Client: The target is an SMI1/KNR4 family protein from Cyanobacteriota.

Target sequence: MQKTDITSFPVPDRVQDDWQFAEVWIEPMLSPPYILLLLGEESGSCRIFDPAKNYTVIFASSTYDEAQHWLLEDEYEPLEGRLSASELQ

Starting minibinder: QSYEAVKRIFAEKFGARFESLRRSLRYEAARRMGGESDESLLEAVSEYLILEAQVEEVIDFLYALVNR

Structure prediction before any mutation:
Amino acid sequence: MQKTDITSFPVPDRVQDDWQFAEVWIEPMLSPPYILLLLGEESGSCRIFDPAKNYTVIFASSTYDEAQHWLLEDEYEPLEGRLSASELQ
Amino acid sequence: QSYEAVKRIFAEKFGARFESLRRSLRYEAARRMGGESDESLLEAVSEYLILEAQVEEVIDFLYALVNR
Repeated sequence: MQKTDITSFPVPDRVQDDWQFAEVWIEPMLSPPYILLLLGEESGSCRIFDPAKNYTVIFASSTYDEAQHWLLEDEYEPLEGRLSASELQ
Repeated sequence: QSYEAVKRIFAEKFGARFESLRRSLRYEAARRMGGESDESLLEAVSEYLILEAQVEEVIDFLYALVNR
């Protein structure tokens, strides 16, 4: 078991205690469709992760509306539903 | 929360759309088996595998969030 601190990673240490919900967004015109993960926090802040790029945070905002706008401008569509943190606990 | 539980919850929430995408990609691969070049068929199979890998990365990330 290795205890490591990844201090140079661009994502904040932990999102476990801060996040309230996740949304999956796709760009359906690509082949295969490109997948992004949006996490919303208790504060209202959102971060968008690219799972295919080692969970790189590619956008962050203080509101959901900003994150949603950013995704829509790049032609992403949300998958139906929102996964709440409570559903996974 | 077990990995299997996270995977099931993810599938319950988002699975219908991903099943639709999977069916489309499998259909395209099967179609290419009937008369397309080996390169064209391999491309279709590769696209299916890439989609599956992306889905697994999302599930792995959610699992880490819950259990870390």

Consultant: All structures and binding outcomes here are predicted, not measured.

Client: Which way do L to I at position 21 and S to A at position 46 shift the binder's affinity?

Consultant: Neither way; predicted affinity is about the same. The binder's L21 grazes target P33, while I21 grazes both I26 and P33. Position 46 has no lasting target contact with either side chain. The starting sequence remains the working design.

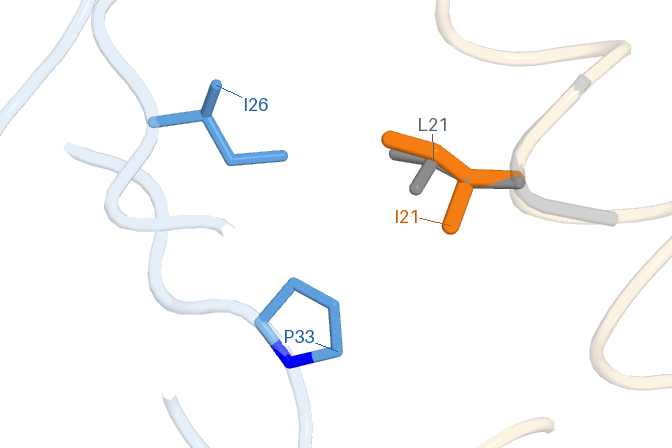
L to I at position 21 near target I26 and P33, with the old side chain gray, the new one orange and target residues blue. Throughout, dashed lines are the polar contacts of just the one model drawn; the text follows the consensus of the predictions, so the two can differ.

Client: Do S to R at position 24 and E to F at position 57 give the target a stronger partner?

Consultant: Yes, a stronger predicted partner. Binder S24 has no stable contact, but the longer R24 hydrogen bonds to the backbone of target P28. Binder E57 rests against target P51; F57 adds A52 and Y55, plus a backbone hydrogen bond to Y55. Binder K13 loses target R82. Either mutation could supply the gain, and both enter the working design.

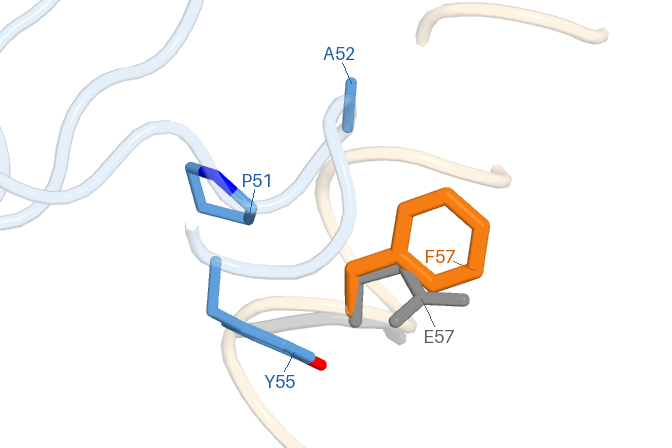
E to F at position 57, with target P51, A52 and Y55.

Client: Do L to I at position 51 and Q to V at position 54 make the binder stick better?

Consultant: No, predicted binding worsens. Binder Q54 hydrogen bonds to the target backbone at P33 and I35. Valine touches target I35 and P51 but has no amide to make those bonds. Binder I51 adds packing against target P33 and I35, while binder R24 loses its bond. The extra packing apparently cannot replace the hydrogen bonds.

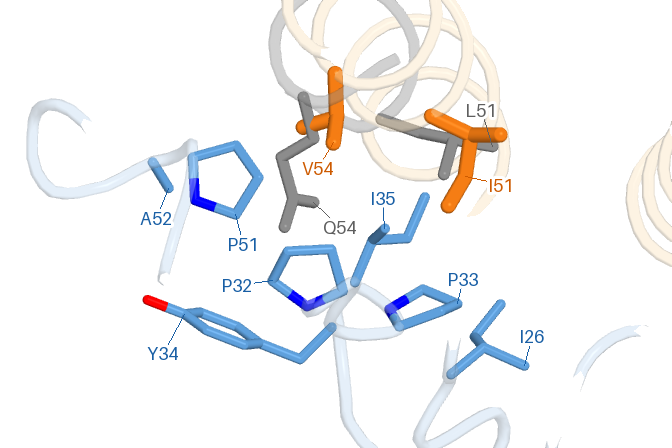
Q to V at position 54 and L to I at position 51, with target P33, I35 and P51.

Client: Would L to M at position 65 and R to M at position 68 hurt binding?

Consultant: Yes, they're predicted to hurt. Binder M65 keeps leucine's contacts with target V15, W19 and L39 and adds Q16, which position 68 touches before and after. Elsewhere, binder Q54 loses its bond to target P33, though other packing is gained. The contacts offer no clear explanation.

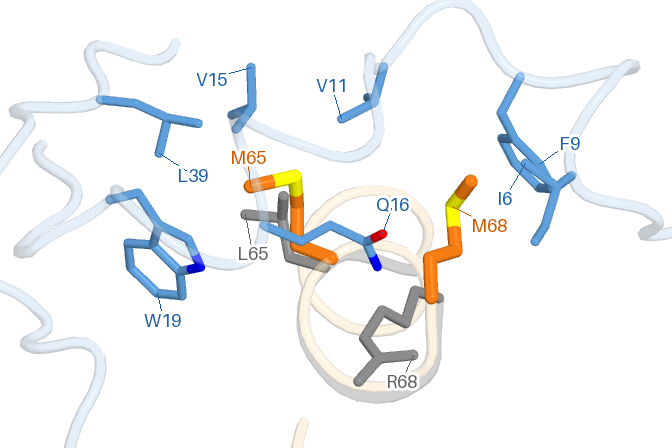
L to M at position 65 and R to M at position 68, with target V15, Q16, W19 and L39.

Client: Is the design with I to Y at position 9 and V to T at position 66 an improvement or a regression?

Consultant: A large predicted regression. Binder I9 and V66 both lie against target L88, and the mutated binder cannot be placed reliably. Added bulk or polarity beside that leucine may be responsible, but the two mutations cannot be separated.

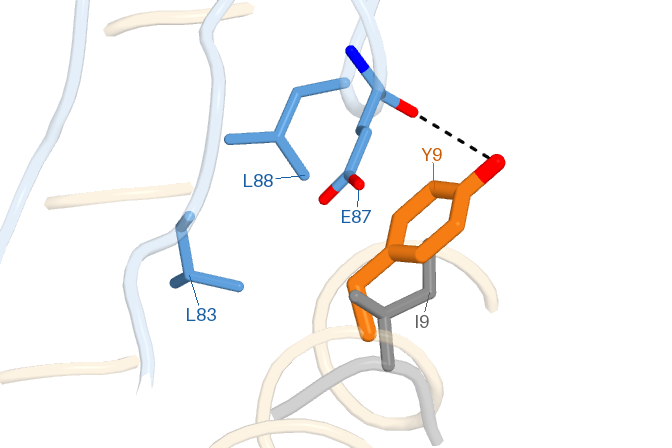
I to Y at position 9, with target L83, E87 and L88.

Client: Where does affinity go with F to R at position 57 and V to A at position 66?

Consultant: Upward; it is expected to rise. Binder R57 retains the packing against target P51 and Y55 and the backbone bond to Y55, and adds a hydrogen bond to P51's backbone. Arginine may suit this spot because its long stem packs while its tip donates bonds. Binder A66 still reaches target L88, and binder F18, V58 and Y63 gain target V24, L37 and F9, respectively. Both mutations join the working design.

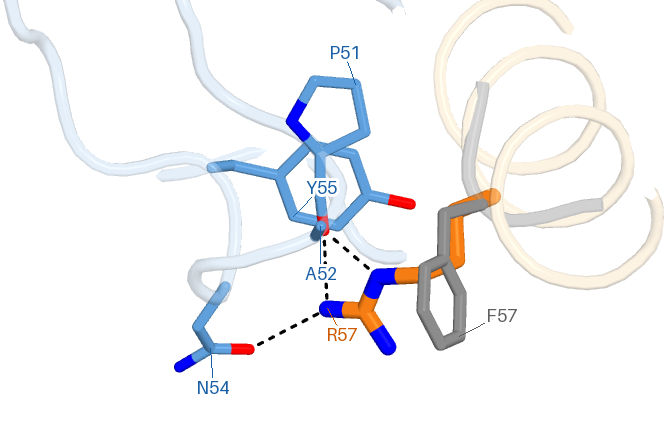
F to R at position 57, with target P51, A52 and Y55.

Client: Would F to I at position 14 and A to L at position 64 make a stronger partner than the working design?

Consultant: No, a weaker one in the predictions. Binder F14 spans target V24, L79 and L83, whereas the smaller I14 misses L83. Binder A64 fits against target F9 and V11, but L64 only brushes V11. Both mutations thin the hydrophobic packing, so either could be at fault.

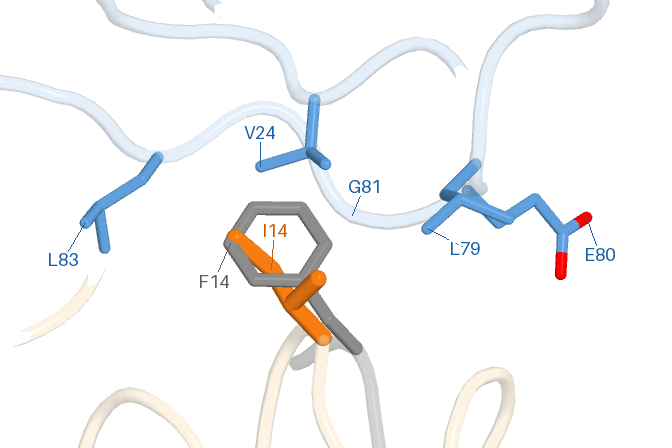
F to I at position 14, with target V24, L79 and L83.

Client: Does the binder hold on better with R to Y at position 24 and R to P at position 57?

Consultant: No, modelled binding is far worse. Binder Y24 loses the bond to target P28. Binder P57 keeps only the backbone bond to target Y55, giving up arginine's packing and its bond to P51. Proline may also strain the binder's second helix.

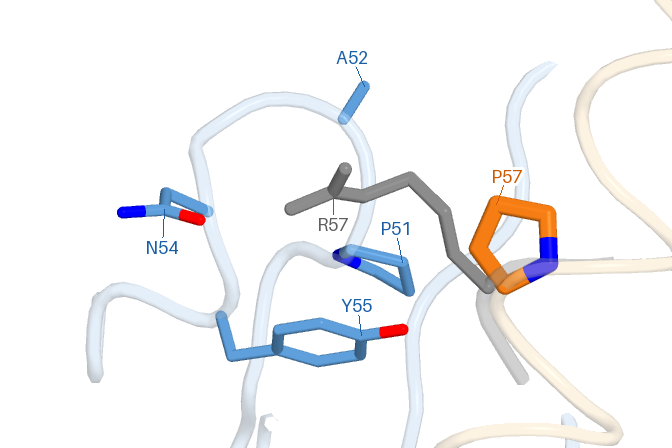
R to P at position 57, with target P51 and Y55.

Client: Would F to L at position 18 and R to Q at position 68 weaken binding?

Consultant: No, they're actually predicted to help. Binder F18 touches target V24, I26, I35 and L79, while L18 keeps only L79. Binder R68 has a salt bridge to target D17 and a bond to V15's backbone; Q68 merely skims target V15, Q16 and W19. These losses don't explain the gain, but both mutations go into the working design.

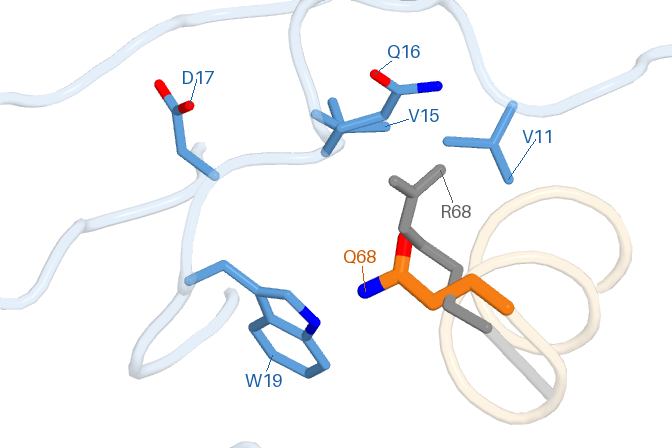
R to Q at position 68, with target V15, Q16, D17 and W19.

Client: Are L to N at position 18 and E to S at position 47 a step forward or back?

Consultant: A long step back for predicted binding. Binder N18 hardly reaches target L79, where leucine sits snugly. Binder S47 preserves the hydrogen bond to target S31 and contact with P32, while binder K13 loses a bond to target R82. A polar residue facing L79 is a plausible cause, though not an isolated one.

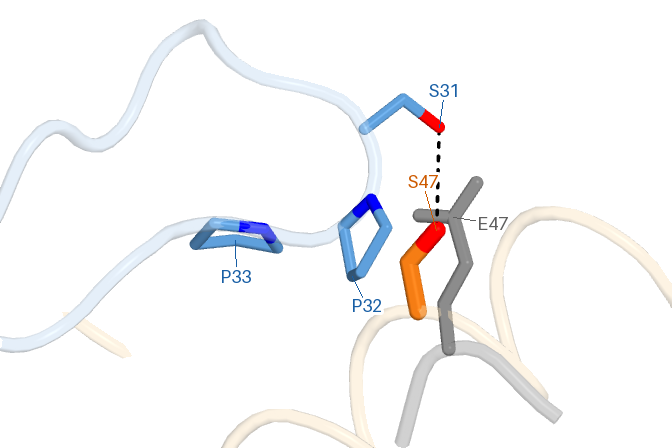
E to S at position 47, with target S31 and P32.

Client: In which direction do F to R at position 14 and F to Y at position 61 move affinity?

Consultant: Sharply downward, by prediction, and no trustworthy complex emerges. In the working design, F14 covers target V24, L79 and L83, and binder F61 nestles among target L37, L39, F49 and Y55. Burying a charge or a hydroxyl in these greasy patches is probably costly.

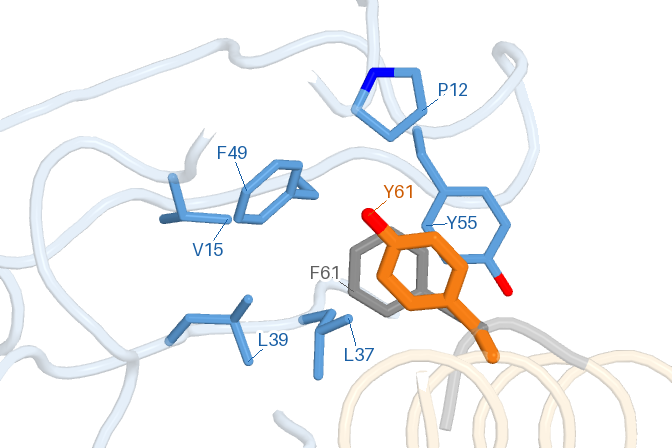
F to Y at position 61, with target L37, L39, F49 and Y55.

Client: Does the target get a stronger partner from E to Q at position 47 and L to I at position 51?

Consultant: No, an equivalent one is predicted. Binder Q47 stays against target S31 and P32 without the hydrogen bond to S31, suggesting that bond is dispensable. Binder position 51 trades target I35 for P33. The working design stays as it is.

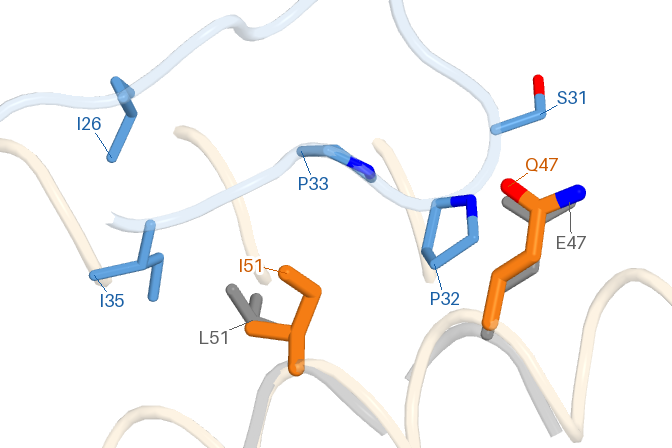
E to Q at position 47 and L to I at position 51, with target S31, P32, P33 and I35.

Client: Do E to I at position 47 and L to F at position 65 tighten binding?

Consultant: No, they're expected to weaken it. Binder I47 keeps target P32 but loses S31. Binder F65 touches target Q16 and W19, abandoning leucine's contacts with V15 and L39, perhaps because the ring fits that recess poorly. Binder K13 also loses its bond to target R82.

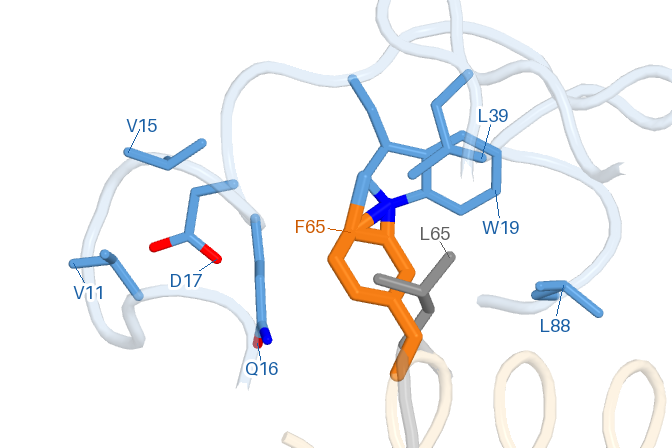
L to F at position 65, with target V15, Q16, W19 and L39.

Client: Would K to R at position 13 and L to F at position 62 do any harm?

Consultant: No, little effect is predicted. Binder R13 keeps the salt bridge to target E87 but sheds lysine's contacts with G81, R82 and L83. Binder F62 keeps target L83 and exchanges L88 for A22, V24 and L37. Gains and losses may cancel, and neither mutation is kept.

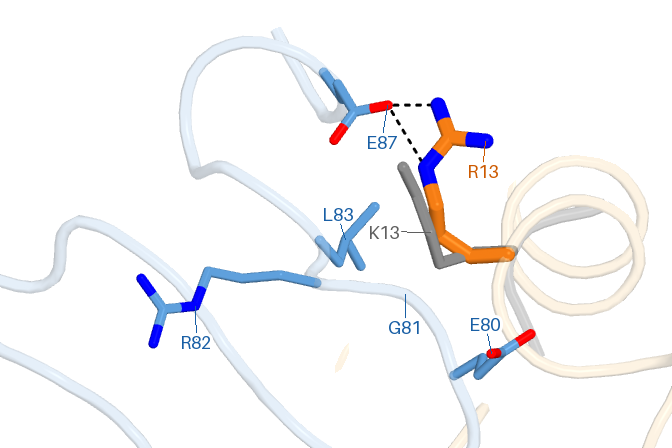
K to R at position 13, with target G81, R82, L83 and E87.

Client: Is the design with G to T at position 35 and V to I at position 55 better or worse?

Consultant: Better, in computed binding. The binder's loop position 35 makes no persistent contact either way, and position 55 only grazes target I35 before and after. Elsewhere, binder R17 gains target I26 and binder L25 gains target P33, so the benefit may be indirect. The working design takes both mutations.

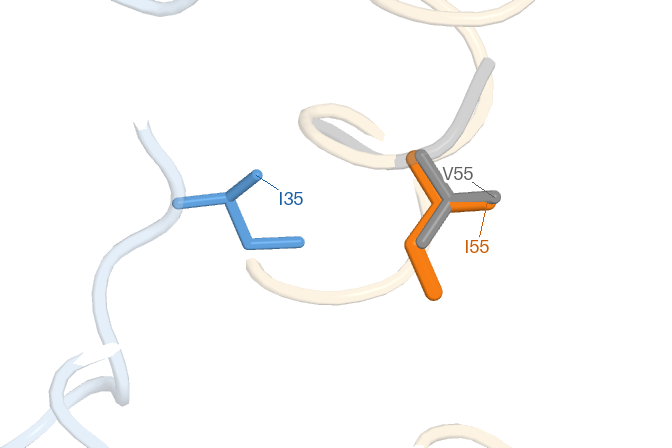
V to I at position 55, with target I35.

Client: How do V to W at position 58 and F to I at position 61 shift affinity?

Consultant: Downward; predicted affinity drops steeply. Binder V58 touches target P51, while W58 lies across target V24, I35, L36 and L37. Binder I61 retains only target Y55, losing V11, L37, L39 and F49. Binder Q54 and R57 also lose hydrogen bonds. Tryptophan's new contacts seemingly cannot offset these losses.

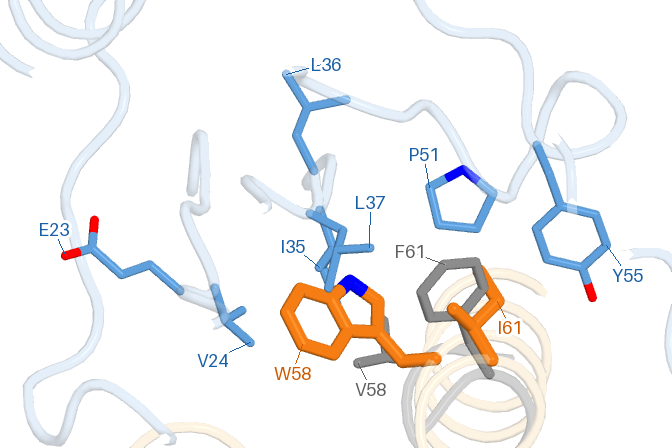
V to W at position 58 and F to I at position 61, with target V24, I35, L37, P51 and Y55.

Client: Do Q to W at position 54 and L to E at position 62 improve the binder's grip?

Consultant: No, predicted binding is much worse, with no dependable bound arrangement. Tryptophan probably cannot reproduce binder Q54's bonds to the backbone of target P33 and I35. Glutamate puts a charge where binder L62 meets target L83 and L88. Either could disrupt the interface.

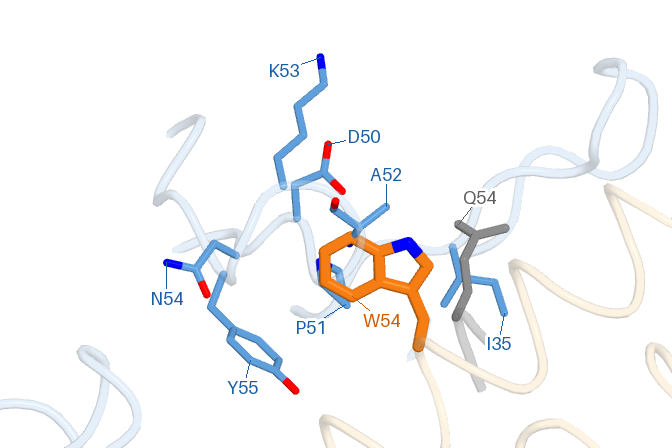
Q to W at position 54, overlaid on the working design's pose, with target I35 and P51.

Client: Which design comes out best overall?

Consultant: The working design, predicted to bind far better than the start, carries L18, R24, T35, I55, R57, A66 and Q68.

Its sequence: QSYEAVKRIFAEKFGARLESLRRRLRYEAARRMGTESDESLLEAVSEYLILEAQIERVIDFLYALANQ

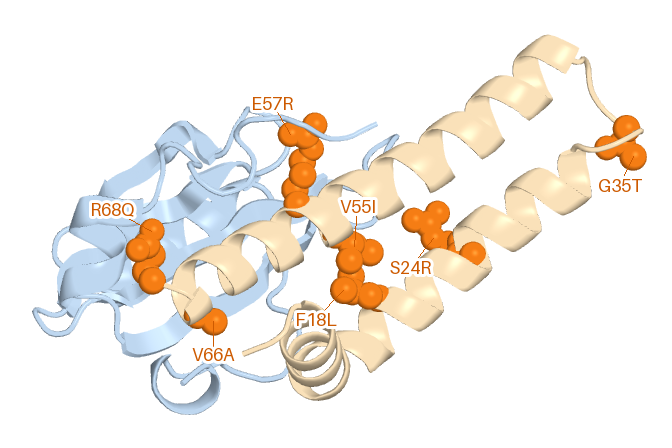
The final complex, with the target pale blue, the binder pale orange and side chains that differ from the start as orange spheres.

Client: What does this target want from a binder?

Consultant: The predictions favor a hydrophobic core, though paired mutations leave individual roles inferred. They favor phenylalanine at binder position 61 against target L37, L39, F49 and Y55, and at 14 against target V24, L79 and L83. Leucine suits 65, beside target V15, W19 and L39, and 18, beside target L79. Nonpolar side chains suit binder positions 9, 62 and 66 around target L88, with alanine sufficient at 66.

Around that core, they favor long polar side chains: binder Q54 and R24 bonding to the target backbone, R57 lying along target P51 and Y55, and binder K13 and R17 pairing with target E87 and E77. They disfavor designs that put charged or polar groups into the hydrophobic patches, shrink binder F14 or F61, replace Q54, or place proline at 57.